Q: The target is a bacterial Peptidase A2 domain-containing protein: MTMNFRYRKFPVDQNNCPFPDKKSSLRPVIQIDFDSPNGGLSYLVLIDSGADYCLFHATIGEQLGLEIKKGTPLTFYGTSGEPQKAYFHNITFKIGGHEHVANVGFSYEMEKLAYGILGQDGFFDQWVVKFEYHKENVELKKI

The starting design is a 78-residue minibinder: SYKFESEEDYQLEVDRLVPENLLLPFWSRTKDGDAYIVVIDKNGNVYAAQIDPKITDVDSALVAGADVLEEQGVFKLN

Computed backbone of the complex, before any changes:
């Protein structure tokens, strides 16, 4: 099964950009969907081959009814160098309507992550991913 | 009336939320029939913008949420 998602555009700060004609950055940010006890949730997540794990904001986990801190803890470091905590839970969500099960870390301290992260363990171990930056497309093929 | 010509116009509206140090975590549609765009600031405070529950796509939902947050200011849920 194969799915395609369009890259999303984000404006750049013209005063803090090494390319004077660049108006936007392209990122492979896609929608995922959850069924929660209180209704439906949709969340935007970055497909990030440089991330070891999937990481979502802990508020998502709370909406799913998880007791966040009962998950398996992991300390990680963001670009700031400050230690941050994530708590891992096995969860189900939908990608393009397709059910996906993964062990995902939930963190309250994701200040540098405007979106959630789909990383190596939990996402890339289940999908062949083709990034077509010049076409603004990312293709997902289920393994 | 003039309609947007591309998805680029809708996606750029999402970044109205991010430049103010607000994370855009999710679009909530409750069983009671209410809908919200929920954002989180860098300190972990959670805010919600109530939007039209008849909106059916995430891009329209994000635009509606940004409009509410700009018009009514950011308000705290917790």
């Amino acid at each position: 099964m194969t799915m395609n998602f369009r890259y999303r555009k984000f404006p750049v700060d013209q005063n803090n950009c090494p390319f004077p004609d660049k108006k936007s950055s392209l990122r492979p940010v896609i929608q995922i969907d959850f069924d929660s006890p209180n209704g439906g949730l949709s969340y935007l997540v970055l497909i990030d081959s440089g991330a070891d794990y999937c990481l979502f904001h802990a508020t998502i986990g709370e909406q799913l009814g998880l007791e966040i801190k009962k998950g398996t803890p992991l300390t990680f470091y963001g670009t700031s160098g400050e230690p941050q905590k994530a708590y891992f839970h096995n969860i189900t969500f939908k990608i393009g309507g397709h059910e996906h099960v993964a062990n995902v870390g939930f963190s309250y301290e994701m200040e540098k992550l405007a979106y959630g992260i789909l990383g190596q363990d939990g996402f890339f171990d289940q999908w062949v991913v083709k990034f077509e930056y010049h076409k603004e497309n990312v293709e997902l093929k289920k393994i | 009336s003039y309609k947007f010509e591309s998805e680029e116009d809708y996606q750029l509206e999402v970044d109205r939320l991010v430049p103010e140090n607000l994370l855009l975590p999710f679009w909530s549609r409750t069983k009671d029939g209410d809908a919200y765009i929920v954002v989180i600031d860098k300190n972990g405070n959670v805010y919600a913008a109530q939007i039209d529950p008849k909106i059916t796509d995430v891009d329209s939902a994000l635009v509606a949420g940004a409009d509410v947050l700009e018009e009514q200011g950011v308000f705290k849920l917790n």

How does it sit on the target?

A: The binder's first strand pairs with a target strand, W27 and R29 making backbone hydrogen bonds to target S42 and G40. Its first helix lies along target R8 to P11, and its second reaches target R8 and Q31. All structures and outcomes here are computed, with no experimental confirmation.

Q: In the binder's first helix, E7 forms a salt bridge with target R6, and L12 rests against target P11. How would you characterise the predicted outcome of E7Q+L12E?

A: Impaired binding, so the start remains the running best. Q7 only grazes target K9, E12 has no lasting partner, and the binder shifts, parting V18 from target A114. Losing either the charge pair or the nonpolar contact could be responsible.

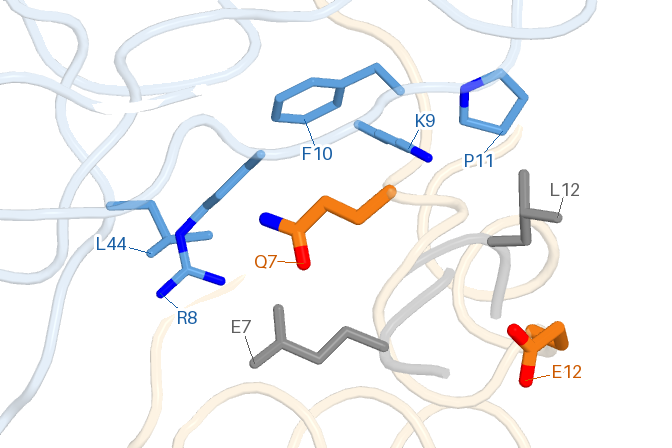
E7Q+L12E near target R8 to P11 and L44, with the old binder overlaid on the new pose, old side chains gray, new ones orange and target residues blue. Only one of the repeated predictions is pictured each time, with dashes for its possible hydrogen bonds; the text goes by what most predictions agree on, which may be fewer bonds.

Q: Binder loop residue L22 has no stable contact, while W27 pairs with and lies against target S42. Is L22G+W27I a predicted improvement over the running best?

A: Yes, a large one, and both substitutions carry forward. I27 keeps the S42 contacts, and G22 brushes target L113. The binder settles differently, with P25 meeting target A114, R29 leaning on target G40 and T56 hydrogen bonding to target Q31, though some other contacts go. Isoleucine suits strands and glycine may let the loop relax, but their contributions can't be separated.

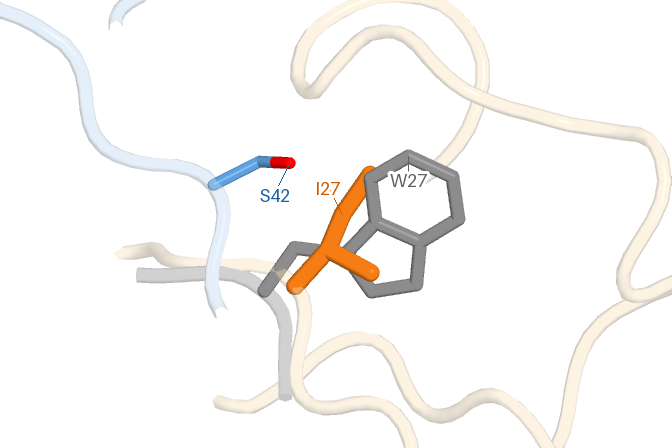
W27I beside target S42.

Q: F26, on the binder's first strand, nestles among target L41, I60 and Q63. Is F26Q predicted to bind worse than the running best?

A: Yes, far worse, so F26 stays. Of those partners, Q26 retains only L41, and binder L24 and P25 lose target H57 and A114. This largely nonpolar patch probably needs a broad hydrophobic side chain to cover it.

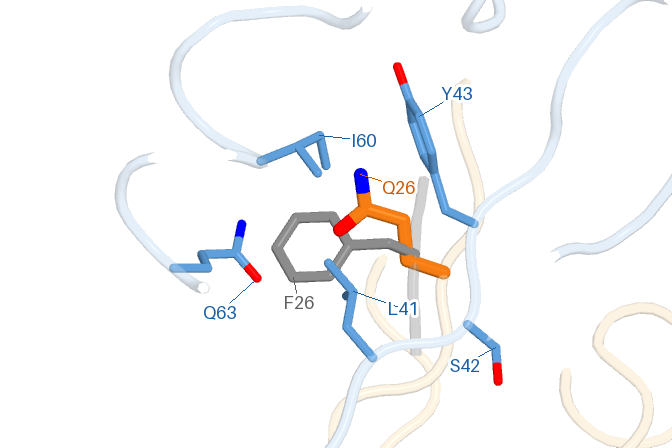
F26Q with target L41, Y43, I60 and Q63.

Q: In the running best, first-helix D15 forms a salt bridge with target R8, and F26 has the same partners as before. Does D15I+F26N favour predicted binding or disfavour it?

A: It strongly disfavours it and is set aside. I15 skims target K9 and P11, while N26 reaches only target L41. The resemblance to F26Q suggests that losing the ring accounts for much of this, leaving the effect of I15 unclear.

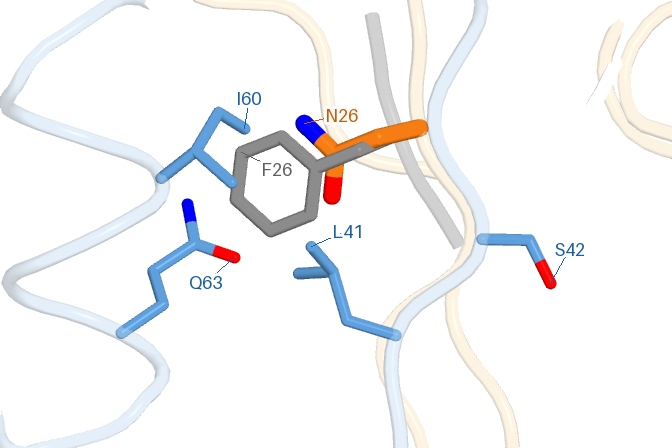
F26N with target L41, S42, I60 and Q63.

Q: P19, in the binder's first helix, makes no sustained contact with the target. Does P19E help or hurt in the predictions?

A: It helps and joins the running best. E19 forms salt bridges with target R27 and K112, and binder L12 gains contact with target F10 and P11. The acid plausibly complements these basic residues, and removing proline may also let the helix sit better.

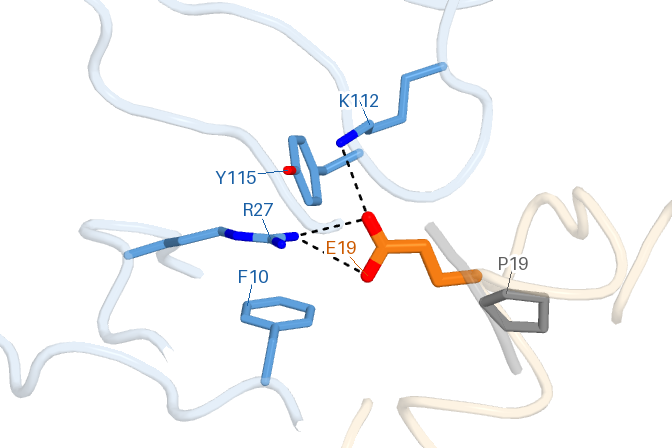
P19E among target F10, R27, K112 and Y115.

Q: Binder loop residue D57 lightly touches target Q31, and D59 in the second helix pairs with target R8. What is the predicted outcome of D57A+D59F?

A: Greatly impaired binding, so both aspartates stay. Neither new side chain holds a target contact, and binder E19 loses its bridge to target K112. Phenylalanine may fit poorly here, giving up a salt bridge without replacing it, although D57A could share the blame.

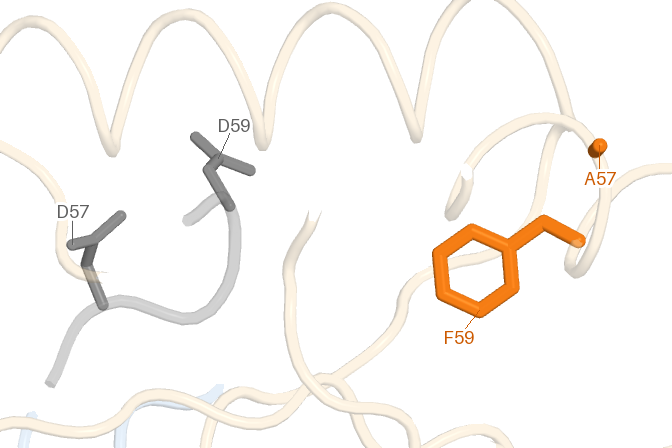
D57A+D59F, with the old binder overlaid on the new pose and no target residue near enough to draw.

Q: N43 sits in a binder loop with no regular target partner. Is N43D expected to improve on the running best?

A: No, it's on par and isn't kept. D43 finds no partner either, which probably explains the indifference. A salt bridge appears between binder D15 and target R8, without evident benefit.

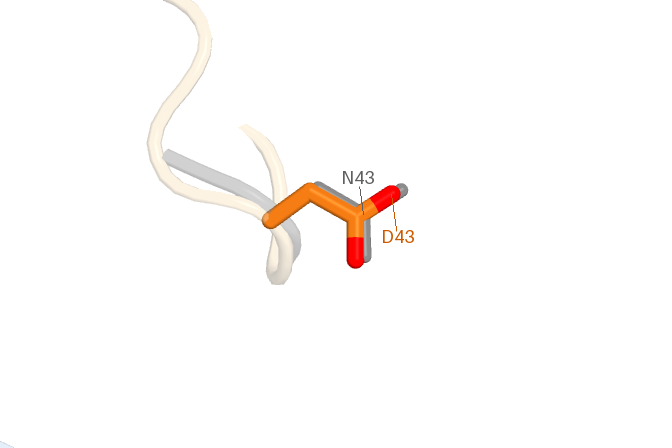
N43D, with no target residue close enough to show.

Q: Binder loop residue L23 just brushes target L113 and A114. Is L23W worse than the running best in predicted binding?

A: Yes, worse, and leucine stays. W23 makes only a glancing contact with A114, and binder K31 loses its backbone hydrogen bond to target N38. The larger ring seems to find no pocket that would reward its bulk.

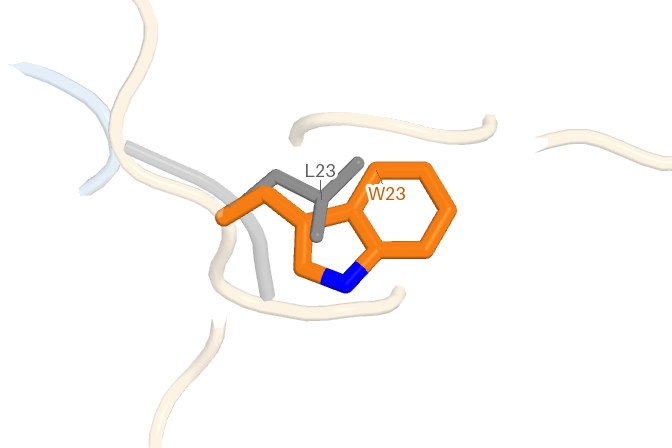
L23W, with no target residue within drawing range.

Q: L23I+K31R changes that leucine along with binder loop residue K31, which lies against target N38 and bonds to its backbone. Do the predictions favour or disfavour the pair?

A: They disfavour it, leaving the running best as it is. I23 keeps the same faint contacts. R31 rests on target P37 and N38 without the backbone bond, and binder R29 loses its hydrogen bond to target S42. Those lost bonds may explain the decline, though neither substitution appears alone.

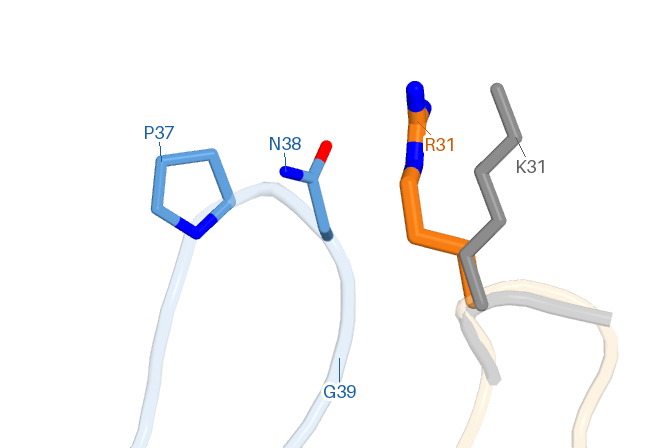
K31R beside target P37, N38 and G39.

Q: Binder F26 covers target L41, I60 and Q63, while R29 pairs with and leans on target G40 and hydrogen bonds to S42. Does F26I+R29G help or hurt predicted binding?

A: It hurts badly and is dropped. I26 reaches only target I60, G29 keeps only the backbone bond to G40, and binder K31 loses its backbone bond to target N38. Isoleucine probably covers too little of the patch, and glycine may loosen the strand.

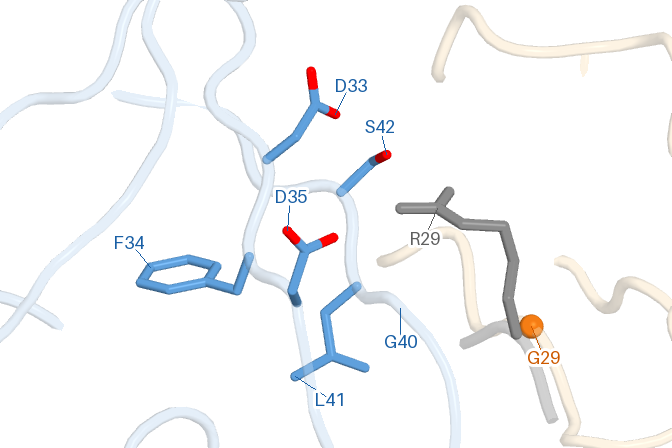
R29G near target D33, G40, L41 and S42.

Q: F26I+K31R replaces that same binder ring and the lysine that meets target N38. How would you characterise its predicted binding?

A: Impaired, so neither is kept. I26 again touches only target I60. R31 contacts target N38 and bonds to the backbone of P37, but binder R29 loses its bond to target S42, as in the other K31R variant. The decline is milder than with F26I+R29G, hinting that R29G costs more than K31R.

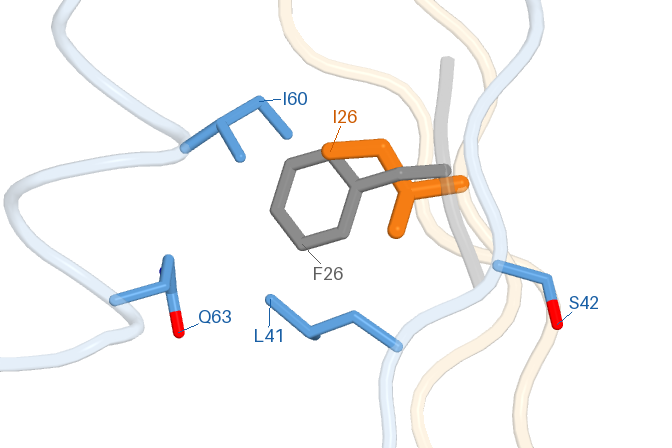
F26I with target L41, S42, I60 and Q63.

Q: Binder E19 forms salt bridges with target R27 and K112, as D59 does with target R8. Is E19M+D59V a predicted improvement?

A: No, it's on par, and the running best stands. M19 lies against target P11, while V59 grazes target R8 and L44. Nonpolar contact may offset the lost bridges, or those bridges may be worth little, as is common where water competes for the charges.

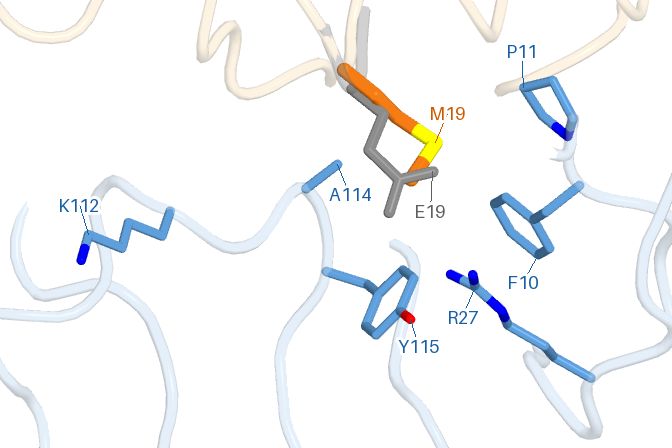
E19M near target F10, P11, R27 and K112.

Q: Binder D15 now only skims target K9, a helix turn from E19 and its salt bridges. Is D15F+E19D expected to bind worse than the running best?

A: No, they're comparable, and nothing carries forward. F15 settles against target F10 and L44, while the shorter D19 loses both bridges and scarcely reaches target K112. A hydrophobic gain at one position may cancel a loss at the other.

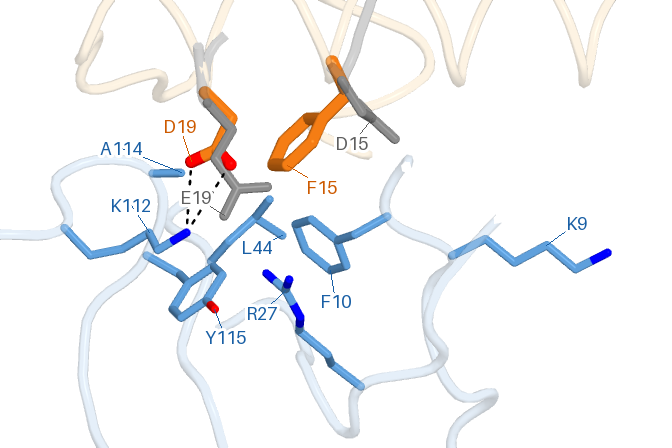
D15F+E19D among target F10, R27, L44 and K112.

Q: Binder L12 contacts target K9, F10, P11 and S24, and I27 pairs with target S42. Does L12A+I27L favour or disfavour modelled binding?

A: Neither, it seems, so the running best holds. A12 keeps only P11, while L27 preserves both the backbone bond and the packing at S42. The extra reach of L12 may be dispensable, unless L27 compensates for it.

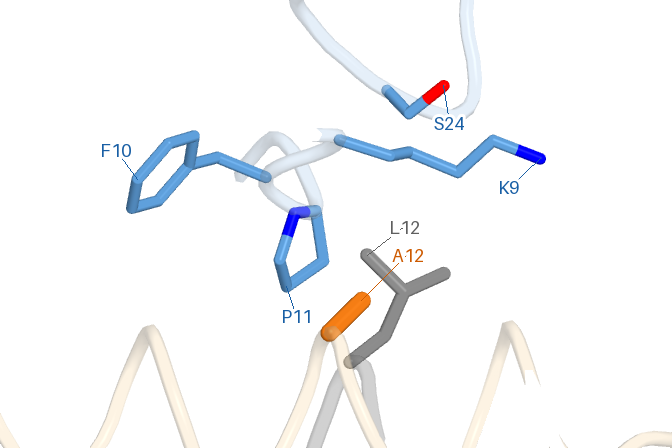
L12A beside target K9, F10, P11 and S24.

Q: D15M+D59I replaces two binder aspartates, the first just touching target K9 and the second bridging to target R8. Is it predicted to help or hurt?

A: It helps and becomes the running best. M15 lies against target F10 and P11, and I59 against target R8 and L44. Binder E8 and L24 also gain packing with target K9 and I60, respectively. Burying nonpolar surface probably outweighs the lost salt bridge, though the credit belongs to the pair.

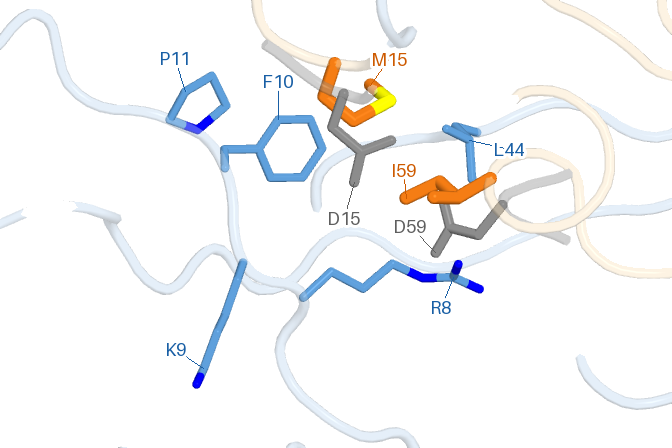
D15M+D59I against target R8 to P11 and L44.

Q: E8, in the binder's first helix, lies along target K9 and forms a salt bridge with it. What is the predicted outcome of E8M?

A: Essentially unchanged binding, so E8 stays. M8 keeps the packing against K9 without the charge pair, suggesting that this bridge adds little.

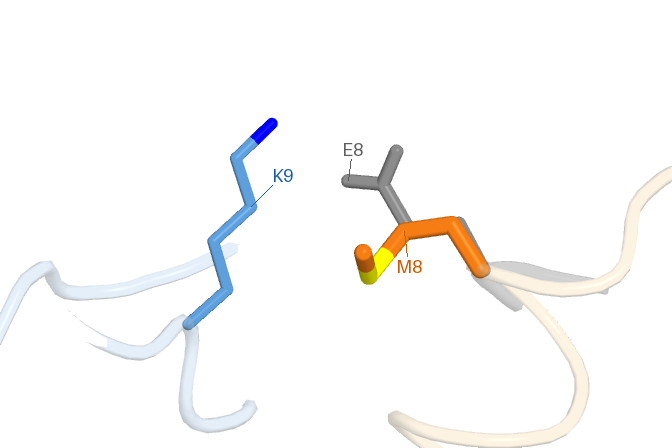
E8M beside target K9.

Q: Which design comes out best overall?

A: The one carrying D15M+P19E+L22G+W27I+D59I, which is predicted to bind far better than the start and has a confidently modelled interface. Its sequence is: SYKFESEEDYQLEVMRLVEENGLLPFISRTKDGDAYIVVIDKNGNVYAAQIDPKITDVISALVAGADVLEEQGVFKLN

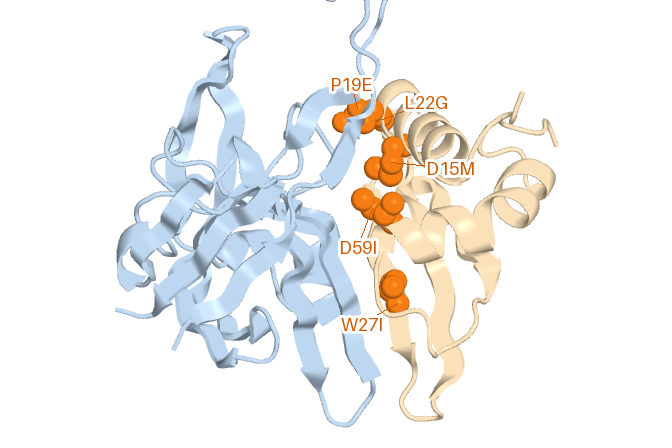
The whole final complex, with the target pale blue, the binder pale orange and side chains that differ from the start as orange spheres.

Q: What does this target want from a binder?

A: The predictions favour a binder strand paired with target G40 and S42, with phenylalanine at binder position 26 covering target L41, I60 and Q63. Around it, they favour glycine at 22 together with isoleucine at 27, where leucine also seems tolerated, and keeping L23, R29 and K31.

On the binder's helices, they favour glutamate over proline at 19, facing target R27, and the nonpolar pair of M15, against target F10 and P11, and I59, against target R8 and L44. Binder positions 8, 12 and 43 look more forgiving, and a salt bridge can sometimes give way to nonpolar contact at no predicted cost.

They argue against smaller or polar side chains at binder position 26 and tryptophan at 23. R29G, K31R, E7Q+L12E and D57A+D59F also look best avoided, although that evidence comes only from paired substitutions.